Designing a nanobody against a PepSY domain

A binder at this site has to cover nonpolar side chains on a helix while accommodating charges of both signs beside them. Burying hydrocarbon is generally favorable, but burying a charge without a partner is costly. The target is a PepSY domain-containing protein from Actinomycetota, possibly a single domain of it. All structures and binding effects here are computed, and none is measured.

Target sequence: MEVSKKRASQLVGLSERASELCAEINGWGYRVVQRDGEDFAVTMDYRSNRINVKIKDDEVTEVTVG

Starting nanobody: QVQLVESGGGSVQAGGSLRLSCAASGNILSMEYLGWFRQGPGKEREGVASILVSERVAYYTDSVKGRFTISQDNAKNTIYLQMNSLKPEDTAMYFCAGRPPRERGPYTGIQWDYWGRGTQVTVSS

Structure prediction before any mutation:
Amino acid sequence: MEVSKKRASQLVGLSERASELCAEINGWGYRVVQRDGEDFAVTMDYRSNRINVKIKDDEVTEVTVG
Amino acid sequence: QVQLVESGGGSVQAGGSLRLSCAASGNILSMEYLGWFRQGPGKEREGVASILVSERVAYYTDSVKGRFTISQDNAKNTIYLQMNSLKPEDTAMYFCAGRPPRERGPYTGIQWDYWGRGTQVTVSS
């Protein structure tokens, strides 16, 4: 199932746990690509059903689909 | 090890209501997430409703928003799923699931560690 960029952007402002749980119940893939300034090594593949989040101070600051 | 036992399933006409219960053998406050999943005939298992246990914040899949409500009763070590305005499409085996806290990493997806055996809900037109 493809993630809508509009729906995914609604996770901005949620805590990490809240955003993870929301993604899970919607059947979306979920991964953190940056937390508190630390970039993580992630796969370079693209998935239309996965969201990538950046977290700062336990808050989602950016969401991308891929 | 936590055991989850669902109850409250049954048959109901469209438009009706049912309330599912999921009783835990241990303290539900030891869980980070609790939730309800369902699997309809010939379909893959899908999420229905979930709760972040410490904050009691609920999330729902779009198809059930406004009709279903998840709730948590810590004293009874139980979560509930109140299902209103039931439709034939809601026919499924409903499962309770739980996940304890774990370390956060870049590749940690949600793996639900504990599952009940399910309770059948059948909605006839």

Numbering is sequential along each chain and follows no antibody scheme. The target's helix offers nonpolar Ala18, Leu21, Cys22 and Ile25 alongside charged Glu16, Arg17, Glu20 and Glu24. Every edit is in the binder, and the starting design is the first running best.

Round 1. Against the running best, p.Arg99Glu with p.Tyr107Pro is predicted to make a poorer binder. In CDR3, Arg99 forms a salt bridge with target Glu20, while Tyr107 touches target Val42 and hydrogen-bonds to the backbone of Ala41. The variant cannot be placed reliably. Charge reversal near Glu20 or a proline-stiffened loop could be responsible.

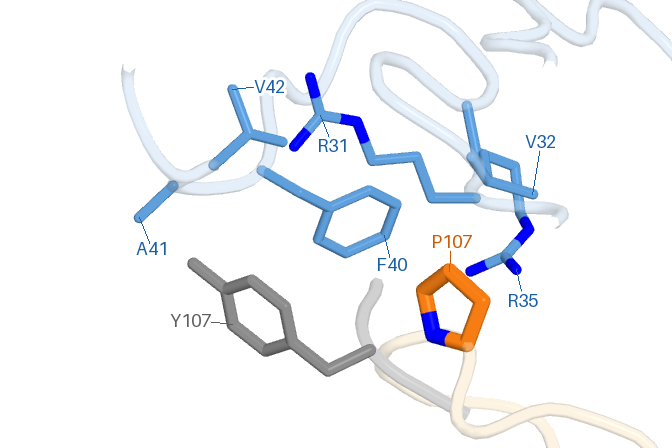
Edit p.Tyr107Pro near target Phe40, Ala41 and Val42, with the old side chain gray, the new one orange and target residues blue. Each close-up shows one of several predicted models, with close polar atoms joined by dashes; the text counts only contacts that most of the models share.

Round 2. With p.Tyr59Gln, predicted binding is preserved. In CDR2, Tyr59 lies against target Ala18, Leu21 and Cys22, and glutamine keeps the last two. Binder Thr61 now reaches target Ile25, and binder Arg104 pairs with Glu16, perhaps offsetting the loss. The edit is not kept.

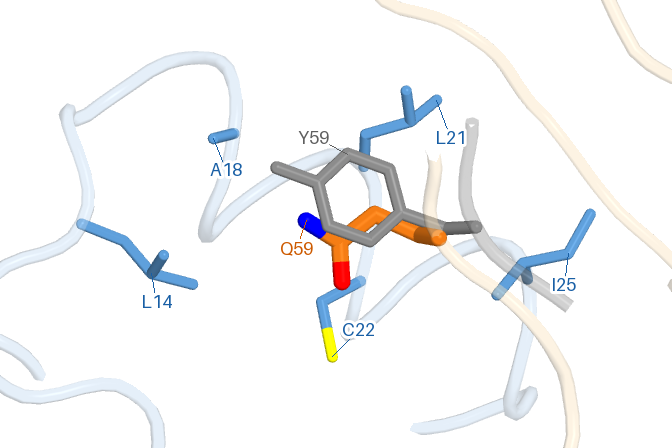
Edit p.Tyr59Gln beside target Ala18, Leu21 and Cys22.

Round 3. Summary for p.Tyr107Ser: a neutral prediction. Serine gives up target Ala41 and Val42, instead touching Tyr30 and hydrogen-bonding to Glu20. The ring seems dispensable, but the running best stands.

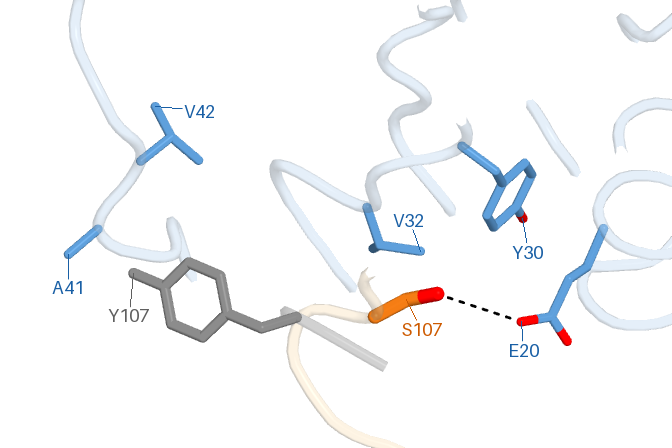
Edit p.Tyr107Ser among target Glu20, Tyr30, Ala41 and Val42.

Round 4. Against the running best, p.Leu52Lys is predicted to weaken binding. Leu52 in CDR2 rests against target Arg17, and the lysine variant has no dependable pose. Leucine can lie along an arginine without electrostatic cost, whereas a second positive charge probably repels it.

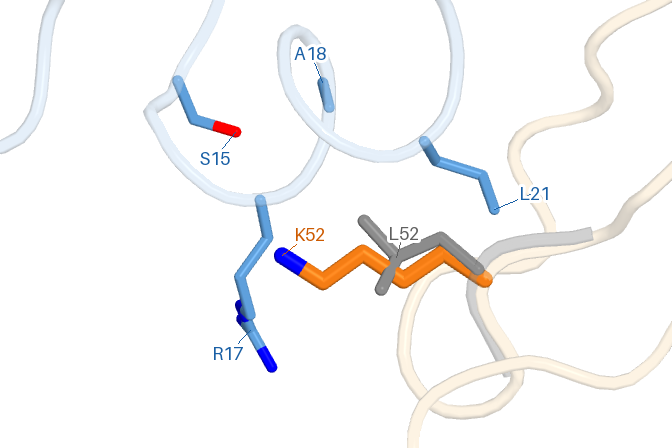
Edit p.Leu52Lys, laid onto the earlier pose, near target Arg17.

Round 5. With p.Tyr33His and p.Tyr59Asn, predicted binding is diminished. Tyr33 in CDR1 contacts target Arg17 and Leu21 and hydrogen-bonds to Glu20 and the Arg17 backbone, while Tyr59 covers the nonpolar patch. The variant's placement is uncertain. Since position 59 tolerates glutamine, suspicion leans toward histidine, though neither edit is isolated.

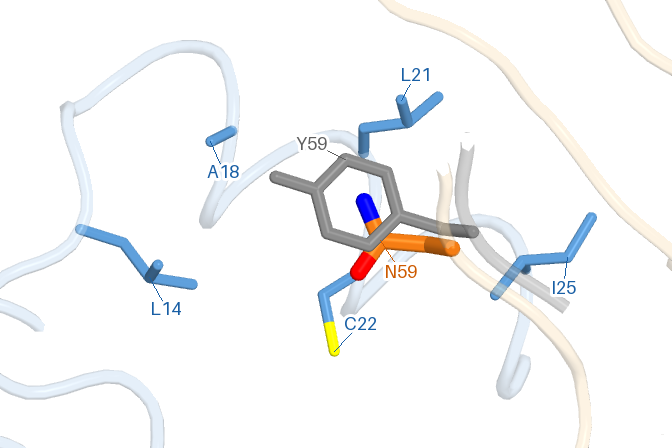
Edit p.Tyr59Asn beside target Ala18, Leu21 and Cys22.

Round 6. Summary for p.Tyr33Arg: a predicted setback. No convincing pose emerges. Arginine might pair with target Glu20, but it would also bring positive charge to Arg17 and take a ring away from Leu21. Tyrosine's combination of flat surface and neutral hydroxyl appears to suit this spot better.

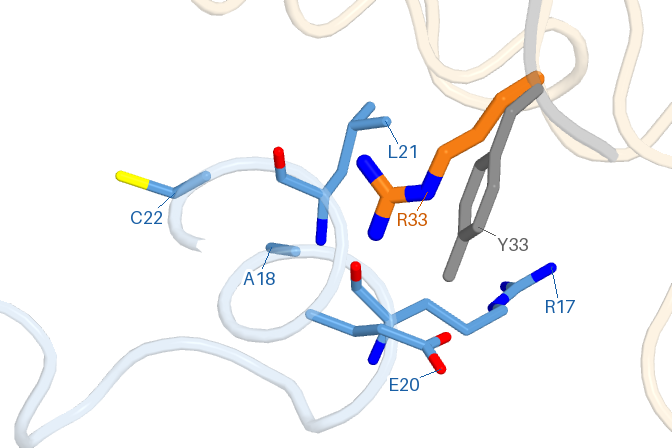
Edit p.Tyr33Arg, laid onto the earlier pose, near target Arg17, Glu20 and Leu21.

Round 7. Against the running best, p.Arg104Asn with p.Pro106Gln is expected to bind less well. In CDR3, Arg104 bridges to target Glu20 despite lying against the like-charged Arg17, and Pro106 meets target Phe40. The variant has no trustworthy placement. Losing the charge, the proline's rigidity or both could explain the decline.

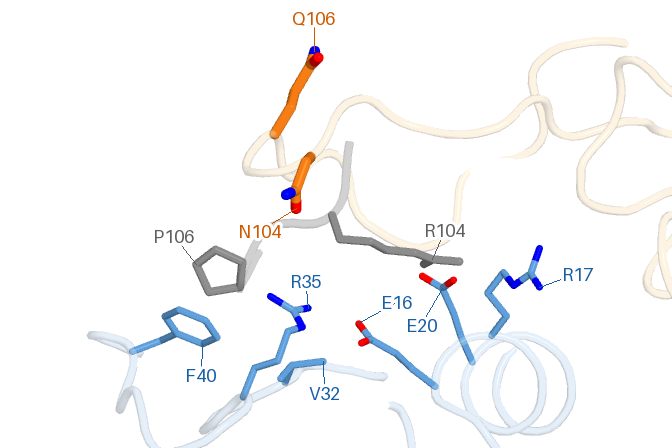
Edits p.Arg104Asn and p.Pro106Gln, laid onto the earlier pose, near target Arg17, Glu20 and Phe40.

Round 8. With p.Arg104Tyr and p.Pro106Glu, modelled binding is diminished, and the pose is again unresolved. Tyrosine cannot make the salt bridge to target Glu20, and glutamate is an unlikely partner for Phe40. The two effects cannot be separated.

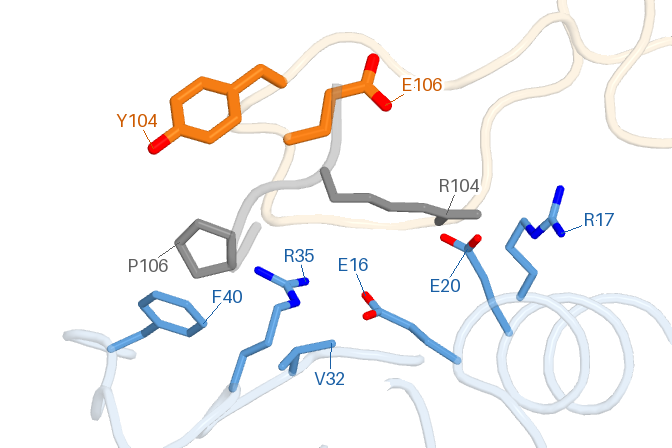
Edits p.Arg104Tyr and p.Pro106Glu, laid onto the earlier pose, near target Arg17, Glu20 and Phe40.

Round 9. Summary for p.Tyr59Ile with p.Thr108Ser: a predicted improvement. Ile59 lets go of target Ala18 but keeps Leu21 and Cys22. In CDR3, Ser108 hydrogen-bonds to target Glu20, which threonine only grazes. Binder Phe37 and Thr61 also reach Ile25, and Arg104 pairs with Glu16. Compact nonpolar packing and the new hydrogen bond may both contribute, and both edits enter the running best.

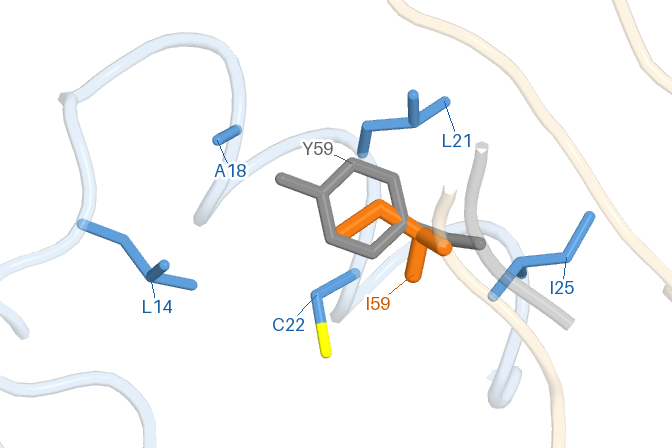
Edit p.Tyr59Ile beside target Leu21, Cys22 and Ile25.

Round 10. Against the running best, p.Tyr33Leu with p.Ser108Gly is predicted to make a far poorer binder. No reliable complex results. Each edit removes a hydroxyl that bonds to target Glu20, and leucine also lacks tyrosine's ring. Leaving that carboxylate short of partners is a plausible cause.

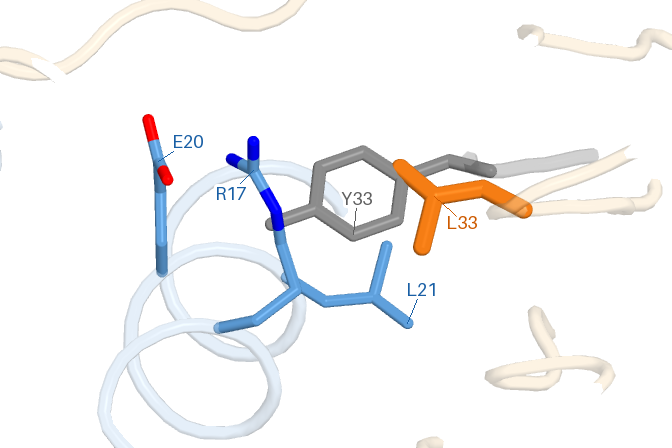
Edit p.Tyr33Leu near target Arg17, Glu20 and Leu21.

Round 11. With p.Ser50Met, predicted binding is enhanced. Ser50 in CDR2 touches target Leu21 and Ile25, and methionine extends to Glu24 as well. Its long, flexible side chain probably fills this largely nonpolar space more completely. Binder Ser108 gains a backbone hydrogen bond with target Tyr30, while binder Phe37 loses Ile25 and Gly105 loses its bond to target Arg35. Met50 is carried forward.

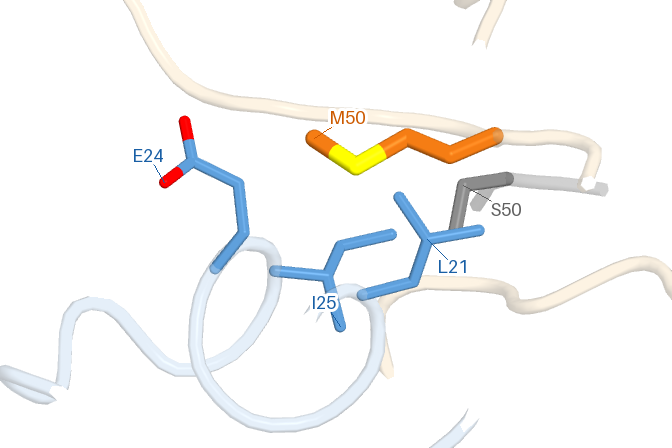
Edit p.Ser50Met against target Leu21, Glu24 and Ile25.

Round 12. Summary for p.Ser54Asp: little predicted change. This CDR2 position trades a hydrogen bond with target Arg17 for a salt bridge, but binder Tyr33 loses its bond to the Arg17 backbone. The gain and loss may cancel, and Ser54 stays.

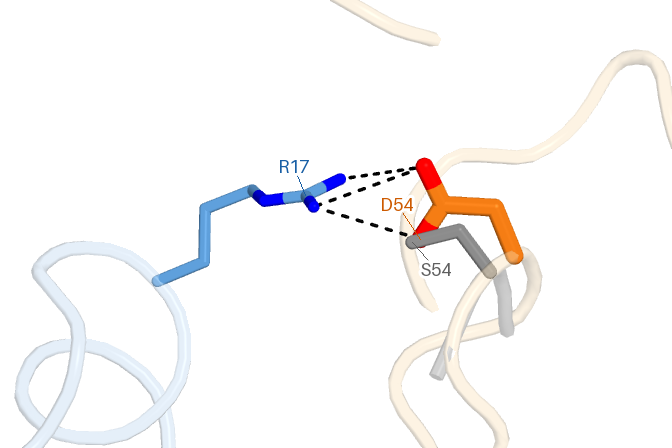
Edit p.Ser54Asp beside target Arg17.

Round 13. Against the running best, p.Ile51Phe with p.Arg99Lys is predicted to leave binding about the same. Either residue at CDR2 position 51 only brushes target Leu21. Lys99 loses the bridge to target Glu20, but binder Arg104 takes one up, which may compensate. Binder Glu55 gains a hydrogen bond to target Ser15, and Ser108 loses its bond to Tyr30. Neither edit is kept.

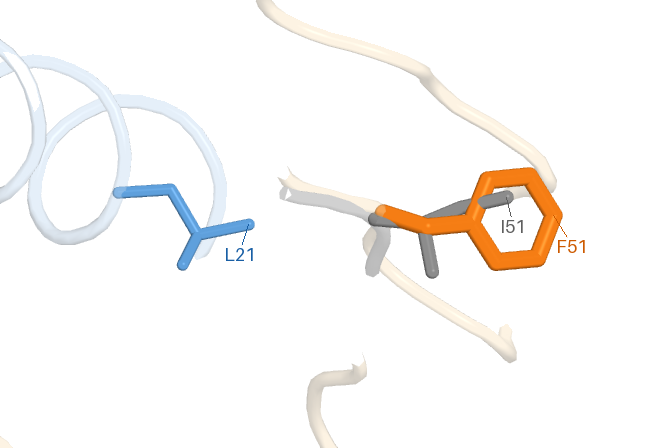
Edit p.Ile51Phe near target Leu21.

Round 14. With p.Arg104Lys and p.Pro106Ser, computed binding is preserved. In the running best, Arg104 sits against the like-charged target Arg35. Lysine instead lies by target Glu16 and Arg17, bridging to Glu16 and Asp58, while Ser106 loses Phe40. Set beside rounds 7 and 8, this hints that positive charge at 104 matters more than proline at 106, although the backgrounds differ. The running best stands.

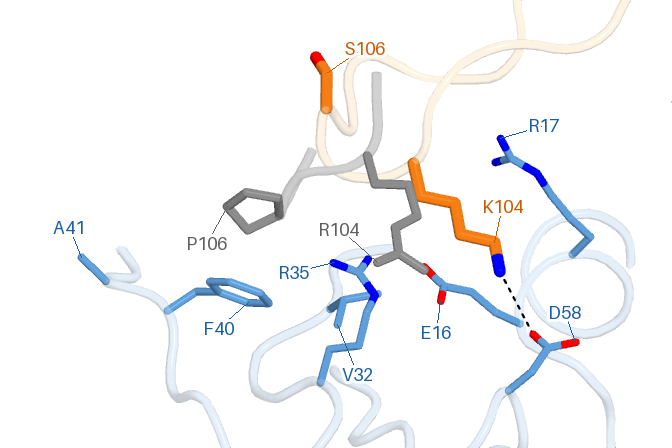
Edits p.Arg104Lys and p.Pro106Ser among target Glu16, Arg17, Arg35, Phe40 and Asp58.

Round 15. Summary for p.Tyr107Arg: a neutral prediction. Tyr107 by now only skims target Tyr30 and Arg31, and arginine skims Arg31 alone. Binder Gly105 regains its backbone bond to target Arg35. Such a peripheral side chain seems to matter little, and tyrosine remains.

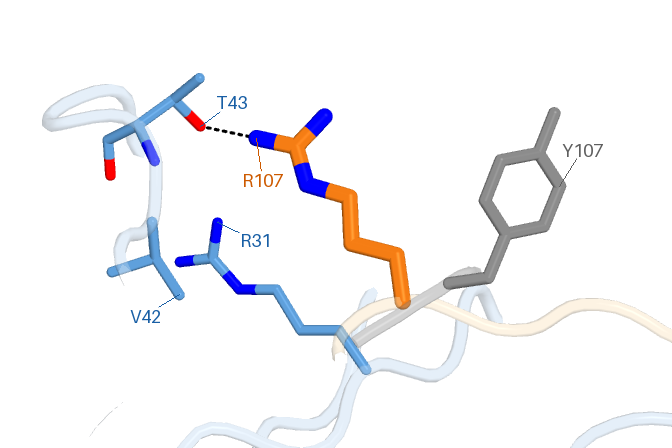
Edit p.Tyr107Arg near target Arg31.

Round 16. Against the running best, p.Val57Trp is predicted to make a better binder. Val57 in CDR2 scarcely reaches target Ala18, whereas tryptophan covers both Ala18 and Leu21. Binder Arg104 also bridges to Glu20. The broad indole probably buries nonpolar surface that valine is too short to reach, and it is carried forward.

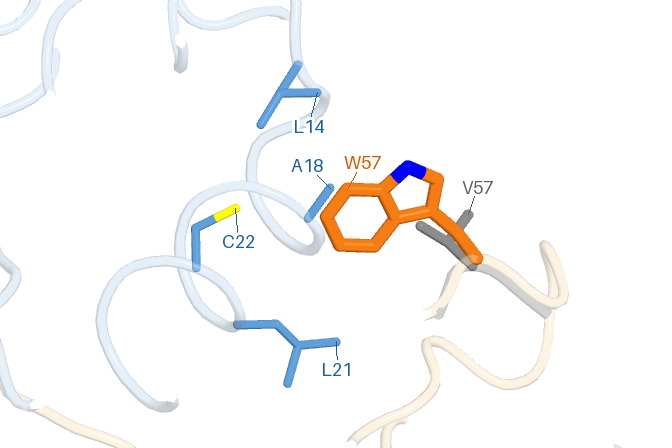
Edit p.Val57Trp over target Ala18 and Leu21.

Round 17. With p.Tyr33Phe and p.Gly109His, predicted binding is diminished. Phe33 still contacts target Arg17 and Leu21 but loses both hydrogen bonds. In CDR3, Gly109 lightly touches target Glu20, Glu24 and Tyr30, while histidine makes no lasting contact. Binder Glu32 gains a bridge to Arg17, and Arg104 exchanges Glu20 for target Asp58. The missing hydroxyl is a likely cause, but histidine may share the responsibility.

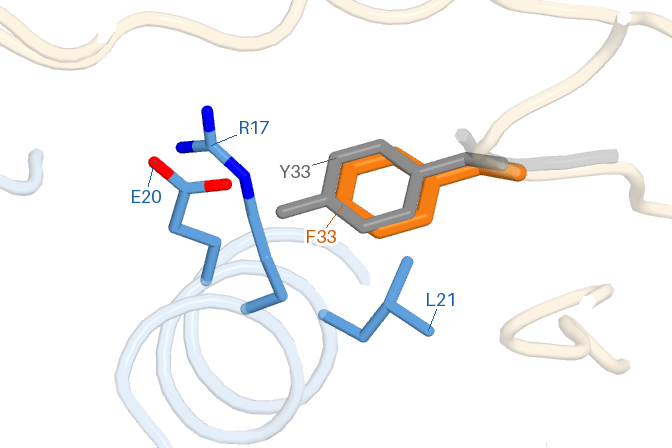
Edit p.Tyr33Phe near target Arg17, Glu20 and Leu21.

The best design overall comes from round 16 and carries p.Ser50Met, p.Val57Trp, p.Tyr59Ile and p.Thr108Ser. It is predicted to bind far better than the start, with moderate confidence in the modelled interface.

Final nanobody: QVQLVESGGGSVQAGGSLRLSCAASGNILSMEYLGWFRQGPGKEREGVAMILVSERWAIYTDSVKGRFTISQDNAKNTIYLQMNSLKPEDTAMYFCAGRPPRERGPYSGIQWDYWGRGTQVTVSS

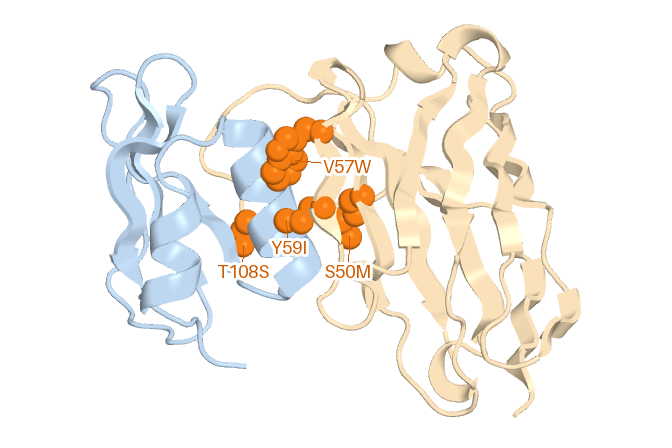
The final complex, with the target pale blue, the binder pale orange and side chains that differ from the start as orange spheres.

The predictions favor nonpolar coverage of target Ala18, Leu21, Cys22 and Ile25: flexible methionine at binder position 50, a broad aromatic at 57 and branched isoleucine at 59, the last tested only together with Ser108. Binder Thr61 and Ile110 extend this packing, while Trp112 hydrogen-bonds to target Glu24 and Asp62 pairs with target Arg7.

Around target Arg17 and Glu20, the predictions favor tyrosine at binder position 33, uncharged leucine at 52, and positive side chains at 99 and 104 for the target's carboxylates. Position 107 accepts serine or arginine, and an added salt bridge at 54 brings no clear gain. They argue against positive charge at 33 or 52 and, less directly because the evidence comes from paired edits, against an acid at 99, a neutral residue at 104 or removing the hydroxyls that serve Glu20.